A binder for this site must cover nonpolar patches on several helices while accommodating the polar and charged side chains among them, which are costly to remove from water without a new partner. The target was a Tetratrico peptide repeat group 5 domain-containing protein from Alphaproteobacteria. All structures and binding effects described here were computed, not measured.

Target sequence: MAELSIDAITAAVAILQSGDRCAGKLELQRLWNDGFETDPYRRCIIAHFLADTEEDVAMELAWDIAALEAATGRAEGDADPLAPALASFLPSLHLNVGDAYRRIGNLEQARFHAKAGLRRASVLEENGYGSMIKTGLDRLHMRTEAD

Starting 94-residue minibinder: KISKKQVKLLIKMEKIIDEIVKVMLSGGPDDPGFIRSLTKEFFRVLIELFDDDDDDFFDKDELEELLDDFSPDEWLEFFLFLMFMLKEFRKFRD

Folding the sequences together gives this model.
């Protein structure tokens, strides 16, 4: 597969932002199926926005997991260990996965991801985005303890 | 909880994003200078949204100099990064 241009991904996200969820979802699905399997940043972005298009929490969870796996899929290949944004995404990606697990009732997995995100949150506390995500992870963790 | 000021900033950010999206989807000329100008304005509003805690995580002047050096592809990647952050804020705000 040829490497997908960042232009195509941005256009698909813009379609979603315009309010055309069906068209945006179809284009992102096309890019996921045809696109860069070795580019963790681009795969993470596509999966992350696809999760937002799903009405079924189980499908949303599947895409949130795919986004997290793309961002942490540095095992072999180390395709993009220098991606400038991937490390800063990890706490929010864990938050998304954990929140979806909480909503389907799997509190053990929700708690696991809340803790995993909090272990990464120190990377984020040096900017305003990090403070917001850390608050979300703290709330998720509290909710998984309250039963 | 978000403040009334934060709500106004979020509305302004959404309007800027809608304008960027309108330019991208219109099929009109892809004017890098216009997109760059809108993206800078969006980022200035984003800084104001998160700067309330006096944490000073951005030196505004240094950041604007860096953004002026971005290639067109780098601007699109930065725009996607901002869209990711905005989406997370919308999802996890109270």
């Amino acid at each position: 597969m040829a490497e997908l241009s960042i232009d195509a991904i941005t256009a698909a996200v813009a379609i979603l932002q315009s309010g055309d969820r069906c068209a945006g979802k179809l284009e992102l699905q096309r890019l996921w199926n045809d696109g860069f399997e070795t580019d963790p940043y681009r795969r993470c972005i596509i999966a992350h926005f696809l999760a937002d298009t799903e009405e079924d929490v189980a499908m949303e969870l599947a895409w949130d997991i795919a986004a997290l796996e793309a961002a942490t899929g540095r095992a072999e290949g180390d395709a993009d260990p220098l991606a400038p944004a991937l490390a800063s995404f990890l706490p929010s990606l864990h938050l998304n996965v954990g929140d979806a697990y909480r909503r389907i009732g799997n509190l053990e997995q929700a708690r696991f991801h809340a803790k995993a995100g909090l272990r990464r949150a120190s990377v984020l506390e040096e900017n305003g985005y990090g403070s917001m995500i850390k608050t979300g992870l703290d709330r998720l963790h509290m909710r998984t303890e309250a039963d | 909880k978000i403040s009334k000021k934060q709500v106004k900033l979020l509305i302004k950010m959404e309007k800027i994003i809608d304008e960027i999206v309108k330019v991208m989807l219109s099929g009109g000329p892809d004017d890098p200078g216009f997109i760059r100008s809108l993206t800078k304005e969006f980022f200035r509003v984003l800084i104001e949204l998160f700067d309330d805690d006096d944490d000073d995580f951005f030196d505004k002047d240094e950041l604007e100099e860096l953004l002026d050096d971005f290639s067109p592809d780098e601007w699109l990647e930065f725009f996607l990064f901002l869209m990711f952050m905005l989406k997370e804020f919308r999802k996890f705000r109270d």

The starting binder met the target mainly through its fourth helix, with further contacts from helices 1 and 2. Each variant was made from the best design so far and compared with it, and only improvements were carried forward.

## Variant 1: p.Asp73Lys

The change p.Asp73Lys, in binder helix 4, weakened predicted binding. Asp73 had rested against target Ile6, close to the like charge of target Asp7. A lysine might have relieved that repulsion, but the variant could not be placed reliably on the target, and the original contacts did not explain the loss.

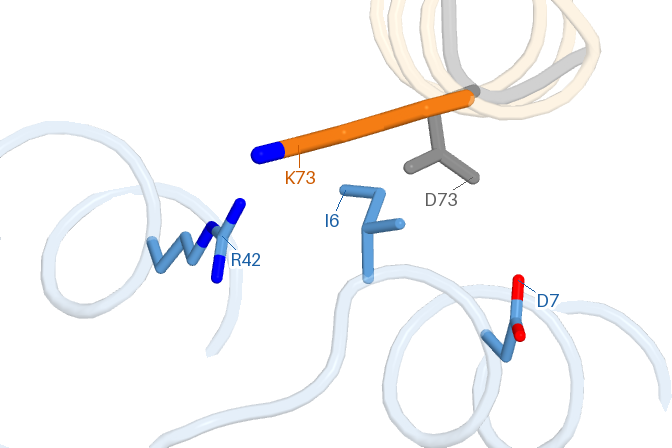
Binder p.Asp73Lys near target Ile6, Asp7 and Arg42, with the old side chain gray, the new one orange and target residues blue. These views use one predicted model apiece and draw its polar contacts as dashes; some don't hold up in repeat predictions, and the text doesn't count them.

## Variant 2: p.Glu88Gly

The p.Glu88Gly variant was inferior by the score. Glu88, in binder helix 4, had hydrogen-bonded to target His48 and Asn96 and lain against Ser92 and Tyr129. No dependable binding geometry emerged with glycine, which lacks a side chain to make these interactions and may also have loosened the helix.

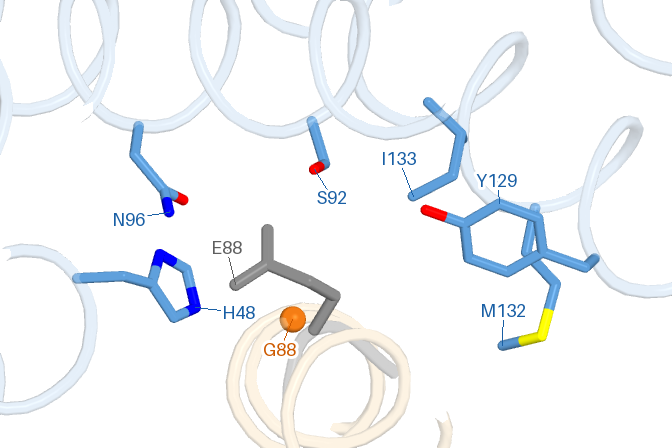
Binder p.Glu88Gly with target His48, Ser92, Asn96 and Tyr129.

## Variant 3: p.Glu88Arg

With p.Glu88Arg, predicted binding was much weaker. The arrangement of the complex was uncertain, so no contacts could be assigned to the arginine. Longer than glutamate, oppositely charged and a hydrogen-bond donor, it was probably a poor substitute for a carboxylate beside target His48 and Asn96.

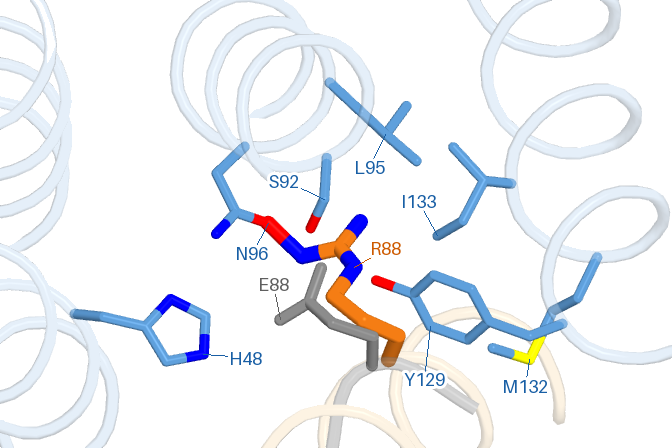
Binder p.Glu88Arg among target His48, Ser92, Leu95, Asn96 and Tyr129.

## Variant 4: p.Val21Ser and p.Phe84Lys

Together, p.Val21Ser and p.Phe84Lys were predicted to be strongly deleterious. Val21, in binder helix 1, had touched target Ala14, Gln17 and Ser18, while Phe84, in helix 4, had occupied a pocket formed by target Ile45, His48, Phe89, Ser92 and Leu93. The variant had no reliable placement. Burying a charge in that largely nonpolar pocket was a plausible penalty, but the effects of the two changes could not be separated.

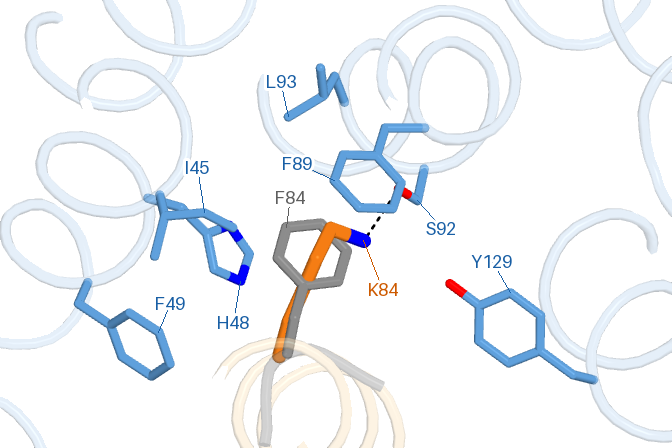
Binder p.Phe84Lys with target Ile45, His48, Phe89, Ser92 and Leu93.

## Variant 5: p.Ile17Asn

Predicted binding was stronger with p.Ile17Asn, and the change was carried forward. Ile17, in binder helix 1, had leaned on target Gln17, which the asparagine only grazed. Elsewhere, binder Met24 gained contact with target Ala11, and binder Phe50 with target Met132. A polar amide may have suited this edge of the interface or let the helices settle differently, although the local contacts offered no clear explanation.

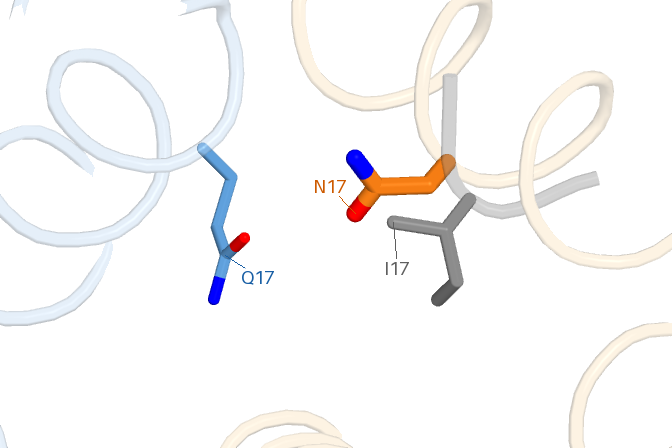
Binder p.Ile17Asn beside target Gln17.

## Variant 6: p.Leu76Asn

The helix 4 change p.Leu76Asn was predicted to be deleterious. Leu76 had covered target Ile6, Asp7 and Thr10. Asparagine stayed against Ile6 and Thr10 and formed hydrogen bonds to Asp7 and Thr10, but losses elsewhere included the contacts of binder Met24 with target Ala11 and binder Leu80 with target Thr10. The new bonds, which compete with water, apparently did not repay the loss of nonpolar packing.

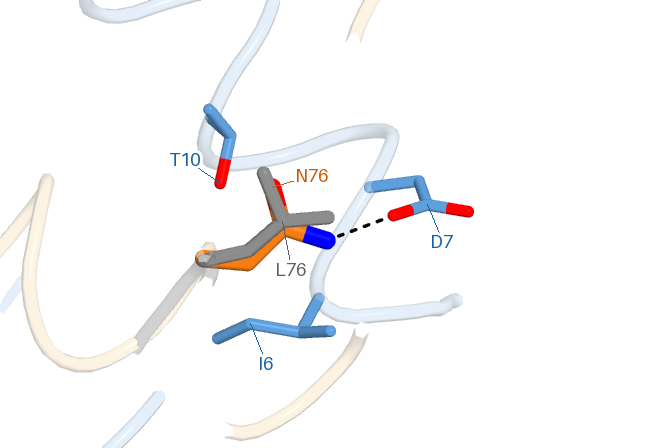
Binder p.Leu76Asn with target Ile6, Asp7 and Thr10.

## Variant 7: p.Phe84Trp

The p.Phe84Trp variant was superior by the score and became the best design so far. Tryptophan kept the phenylalanine's contacts with target His48, Phe89, Ser92 and Leu93, reached Cys44, Ile45 and Phe49, and hydrogen-bonded to Ser92. The larger indole probably filled the pocket more completely while supplying a donor that phenylalanine lacks. Among other shifts, binder Lys87 gained a hydrogen bond to target Asn96, and binder Glu77 lost a backbone hydrogen bond with target Tyr41.

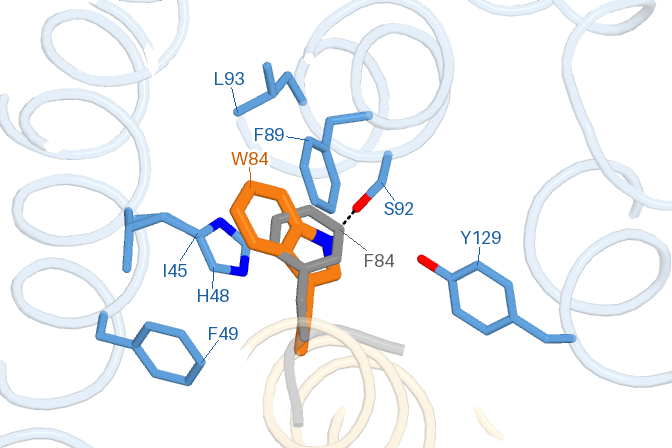
Binder p.Phe84Trp among target Ile45, His48, Phe49, Phe89, Ser92 and Leu93.

## Variant 8: p.Met85Gln

Introducing p.Met85Gln in helix 4 gave weaker predicted binding. Both side chains lay against target Tyr129, but binder Phe79, Met83 and Lys87 lost their respective interactions with target Ala14, Phe49 and Asn96. Glutamine is close to methionine in size, so its polarity may have made it a poorer partner for the aromatic ring.

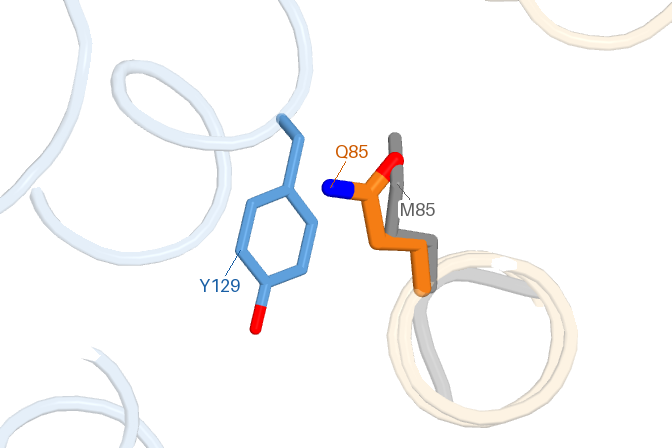
Binder p.Met85Gln beside target Tyr129.

## Variant 9: p.Phe92Leu

By the score, p.Phe92Leu was inferior to the best design so far. Near the end of binder helix 4, Phe92 had spanned target Leu95, Asn96 and Asp99, whereas leucine touched Leu95 and Met132. Binder Trp84 also lost contact with target Phe49, and binder Lys87 its bond to target Asn96. A broad, flat ring seemed to cover this surface better than a smaller branched chain.

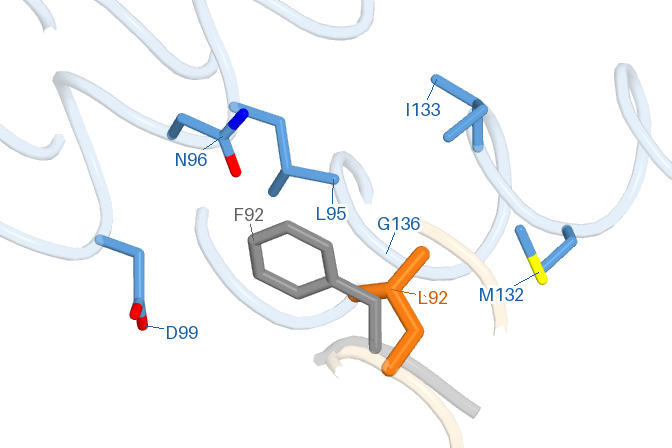
Binder p.Phe92Leu with target Leu95, Asn96, Asp99 and Met132.

## Variant 10: p.Trp84Leu

Predicted binding became far weaker with p.Trp84Leu. No trustworthy model of the complex resulted. Leucine is hydrophobic, but it has neither the reach of tryptophan toward target Cys44 and Phe49 nor a side-chain donor for Ser92. This suggested that the pocket needed size and aromatic shape as well as nonpolar character.

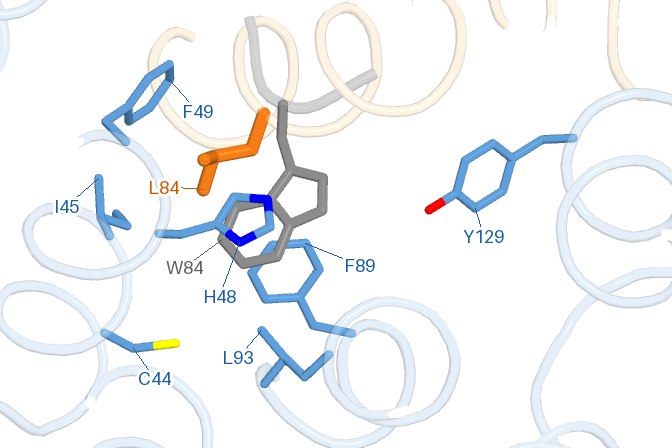
Binder p.Trp84Leu among target Cys44, Ile45, His48, Phe49 and Phe89.

## Variant 11: p.Asp18Asn and p.Leu80Arg

The variant combining p.Asp18Asn and p.Leu80Arg was markedly inferior by the score. Asp18, in binder helix 1, had only brushed target Ser18, while Leu80, in helix 4, had nestled among target Ile6, Ile9, Thr10 and Val13. The new binding geometry was unresolved. A long, charged arginine in that nonpolar patch was the likelier cause, although neither change was tested alone.

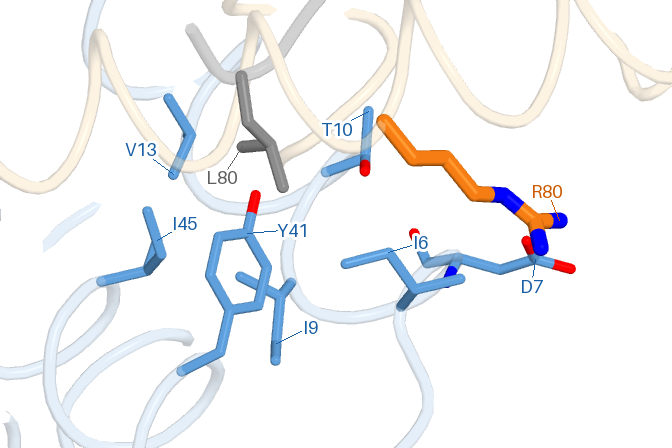
Binder p.Leu80Arg, overlaid on the earlier design's pose, with target Ile6, Ile9, Thr10 and Val13.

## Variant 12: p.Met85Lys

The change p.Met85Lys was predicted to be highly deleterious. Lysine preserved the contact with target Tyr129 and added a salt bridge to target Glu125, while binder Trp84 gained a hydrogen bond to target His48 and lost contact with Cys44. These contacts did not account for so large a decline. One possibility was that partly burying the charge cost more than the salt bridge returned.

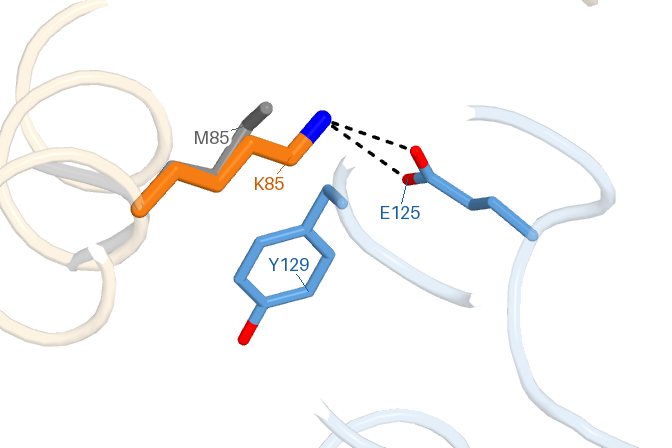
Binder p.Met85Lys with target Glu125 and Tyr129.

## Variant 13: p.Met85Val

The predicted effect of p.Met85Val was essentially neutral, and methionine was retained. Valine likewise rested on target Tyr129, with no contacts altered elsewhere. A shorter side chain therefore appeared adequate here when it remained nonpolar.

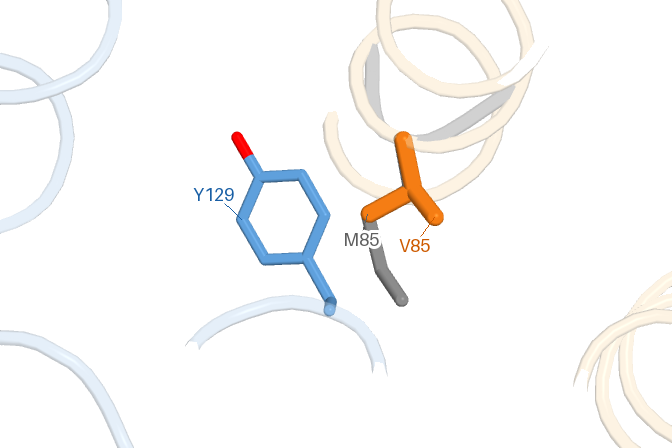
Binder p.Met85Val next to target Tyr129.

## Variant 14: p.Met85Glu

With p.Met85Glu, predicted binding was weaker. Glutamate still met target Tyr129, and binder Leu25 regained contact with target Ile15, but binder Met24, Glu77 and Lys87 lost their respective interactions with target Ala11, Tyr41 and Asn96. Because an amide and both charges had fared worse than methionine, whereas valine had not, polarity was the likely shared liability.

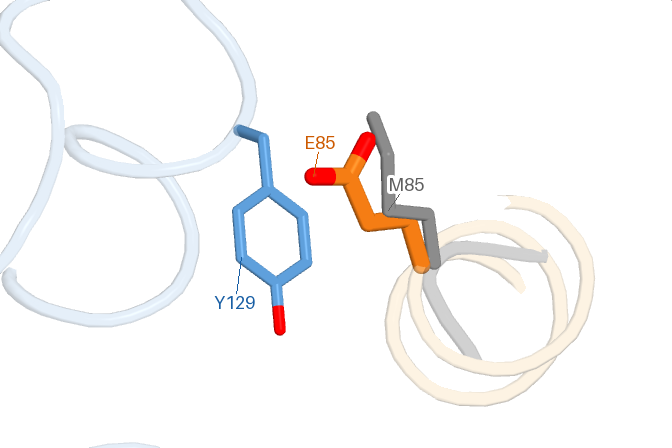
Binder p.Met85Glu alongside target Tyr129.

## Variant 15: p.Phe81Trp and p.Glu88Tyr

Pairing p.Phe81Trp with p.Glu88Tyr in helix 4 greatly weakened predicted binding. Binder Phe81 had lain against target Phe89. Binder Glu88 had by this stage hydrogen-bonded to target His48, Ser92 and Asn96 and touched Tyr129 and Ile133. The variant could not be positioned with confidence. The larger side chains may have crowded the interface or disrupted the polar network, but their individual contributions were unknown.

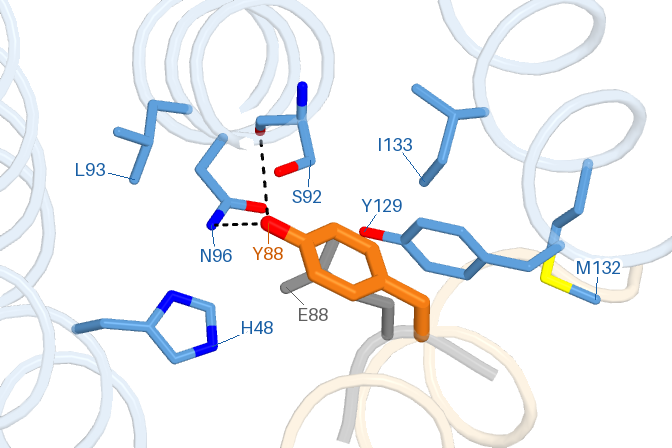
Binder p.Glu88Tyr among target His48, Ser92, Asn96, Tyr129 and Ile133.

## Variant 16: p.Phe79Leu and p.Arg90Leu

The variant combining p.Phe79Leu and p.Arg90Leu in helix 4 was far superior by the score, and both changes were kept. Binder Phe79 had touched target Thr10 and Ala14, while Leu79 touched only Thr10. Binder Arg90 had hydrogen-bonded to target Gln17, while Leu90 found no consistent partner. Binder Met83 also lost contact with target Phe49.

The gains lay in binder helix 1, where Glu14 reached target Ser18, and Asn17 and Ile20 both reached target Ala14. Removing bulk may have let this helix settle closer to the target, but neither change could be credited individually.

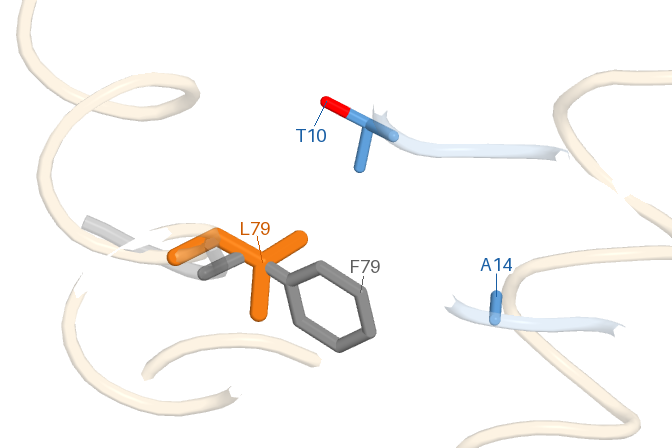
Binder p.Phe79Leu with target Thr10 and Ala14.

## Variant 17: p.Ile20His

In helix 1, p.Ile20His was predicted to be deleterious. Histidine kept the isoleucine's contact with target Ala14 and extended to Thr10. However, binder Met24 lost target Asp7 and Thr10, and binder Phe92 lost target Met132. The polar ring may have gained its contact at the expense of better packing by the neighboring methionine.

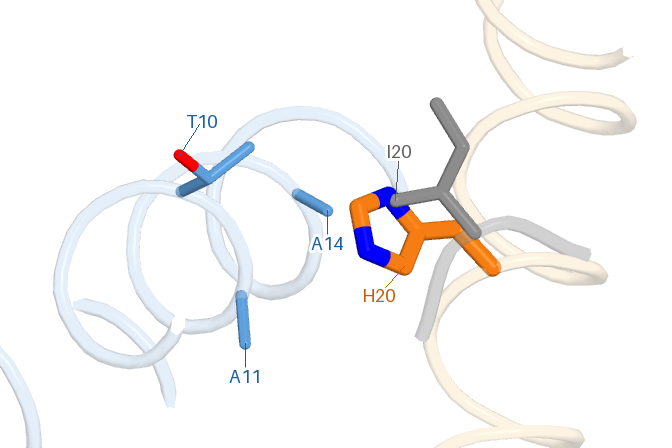
Binder p.Ile20His near target Thr10, Ala11 and Ala14.

## The final design and what the target favored

Variant 16 was the best design overall, carrying p.Ile17Asn, p.Phe79Leu, p.Phe84Trp and p.Arg90Leu. It was far superior to the starting binder by the score, and its interface was modelled with confidence.

Final sequence: KISKKQVKLLIKMEKINDEIVKVMLSGGPDDPGFIRSLTKEFFRVLIELFDDDDDDFFDKDELEELLDDFSPDEWLEFLLFLMWMLKEFLKFRD

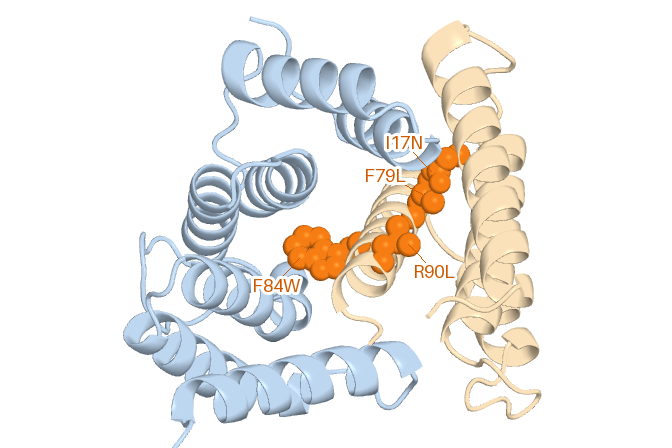
The whole final complex, with the target pale blue, the binder pale orange and side chains that differ from the start as orange spheres.

The predictions favored an interface carried by binder helix 4, anchored by a large aromatic residue at position 84. Tryptophan was the best residue tried there, reaching across the pocket and bonding to target Ser92. Glutamate was preferred at binder position 88, facing target Ser92 and Asn96, and phenylalanine at 92, over target Leu95. Binder position 76 favored leucine over asparagine, and position 85 favored a nonpolar side chain against target Tyr129. Helix 1 provided support, with asparagine preferred at 17 and isoleucine at 20, and it made further contacts when positions 79 and 90 both became leucine.

The predictions argued against shrinking the binder's aromatic residues at 84 and 92, replacing Glu88, reversing the charge at 73, or putting polar side chains at 20, 76 and 85. Positive charges at 80 and 84 also appeared unfavorable, although that evidence came from paired changes. An added hydrogen bond or salt bridge did not improve predicted binding where it came at the cost of a nonpolar side chain already packed against the target.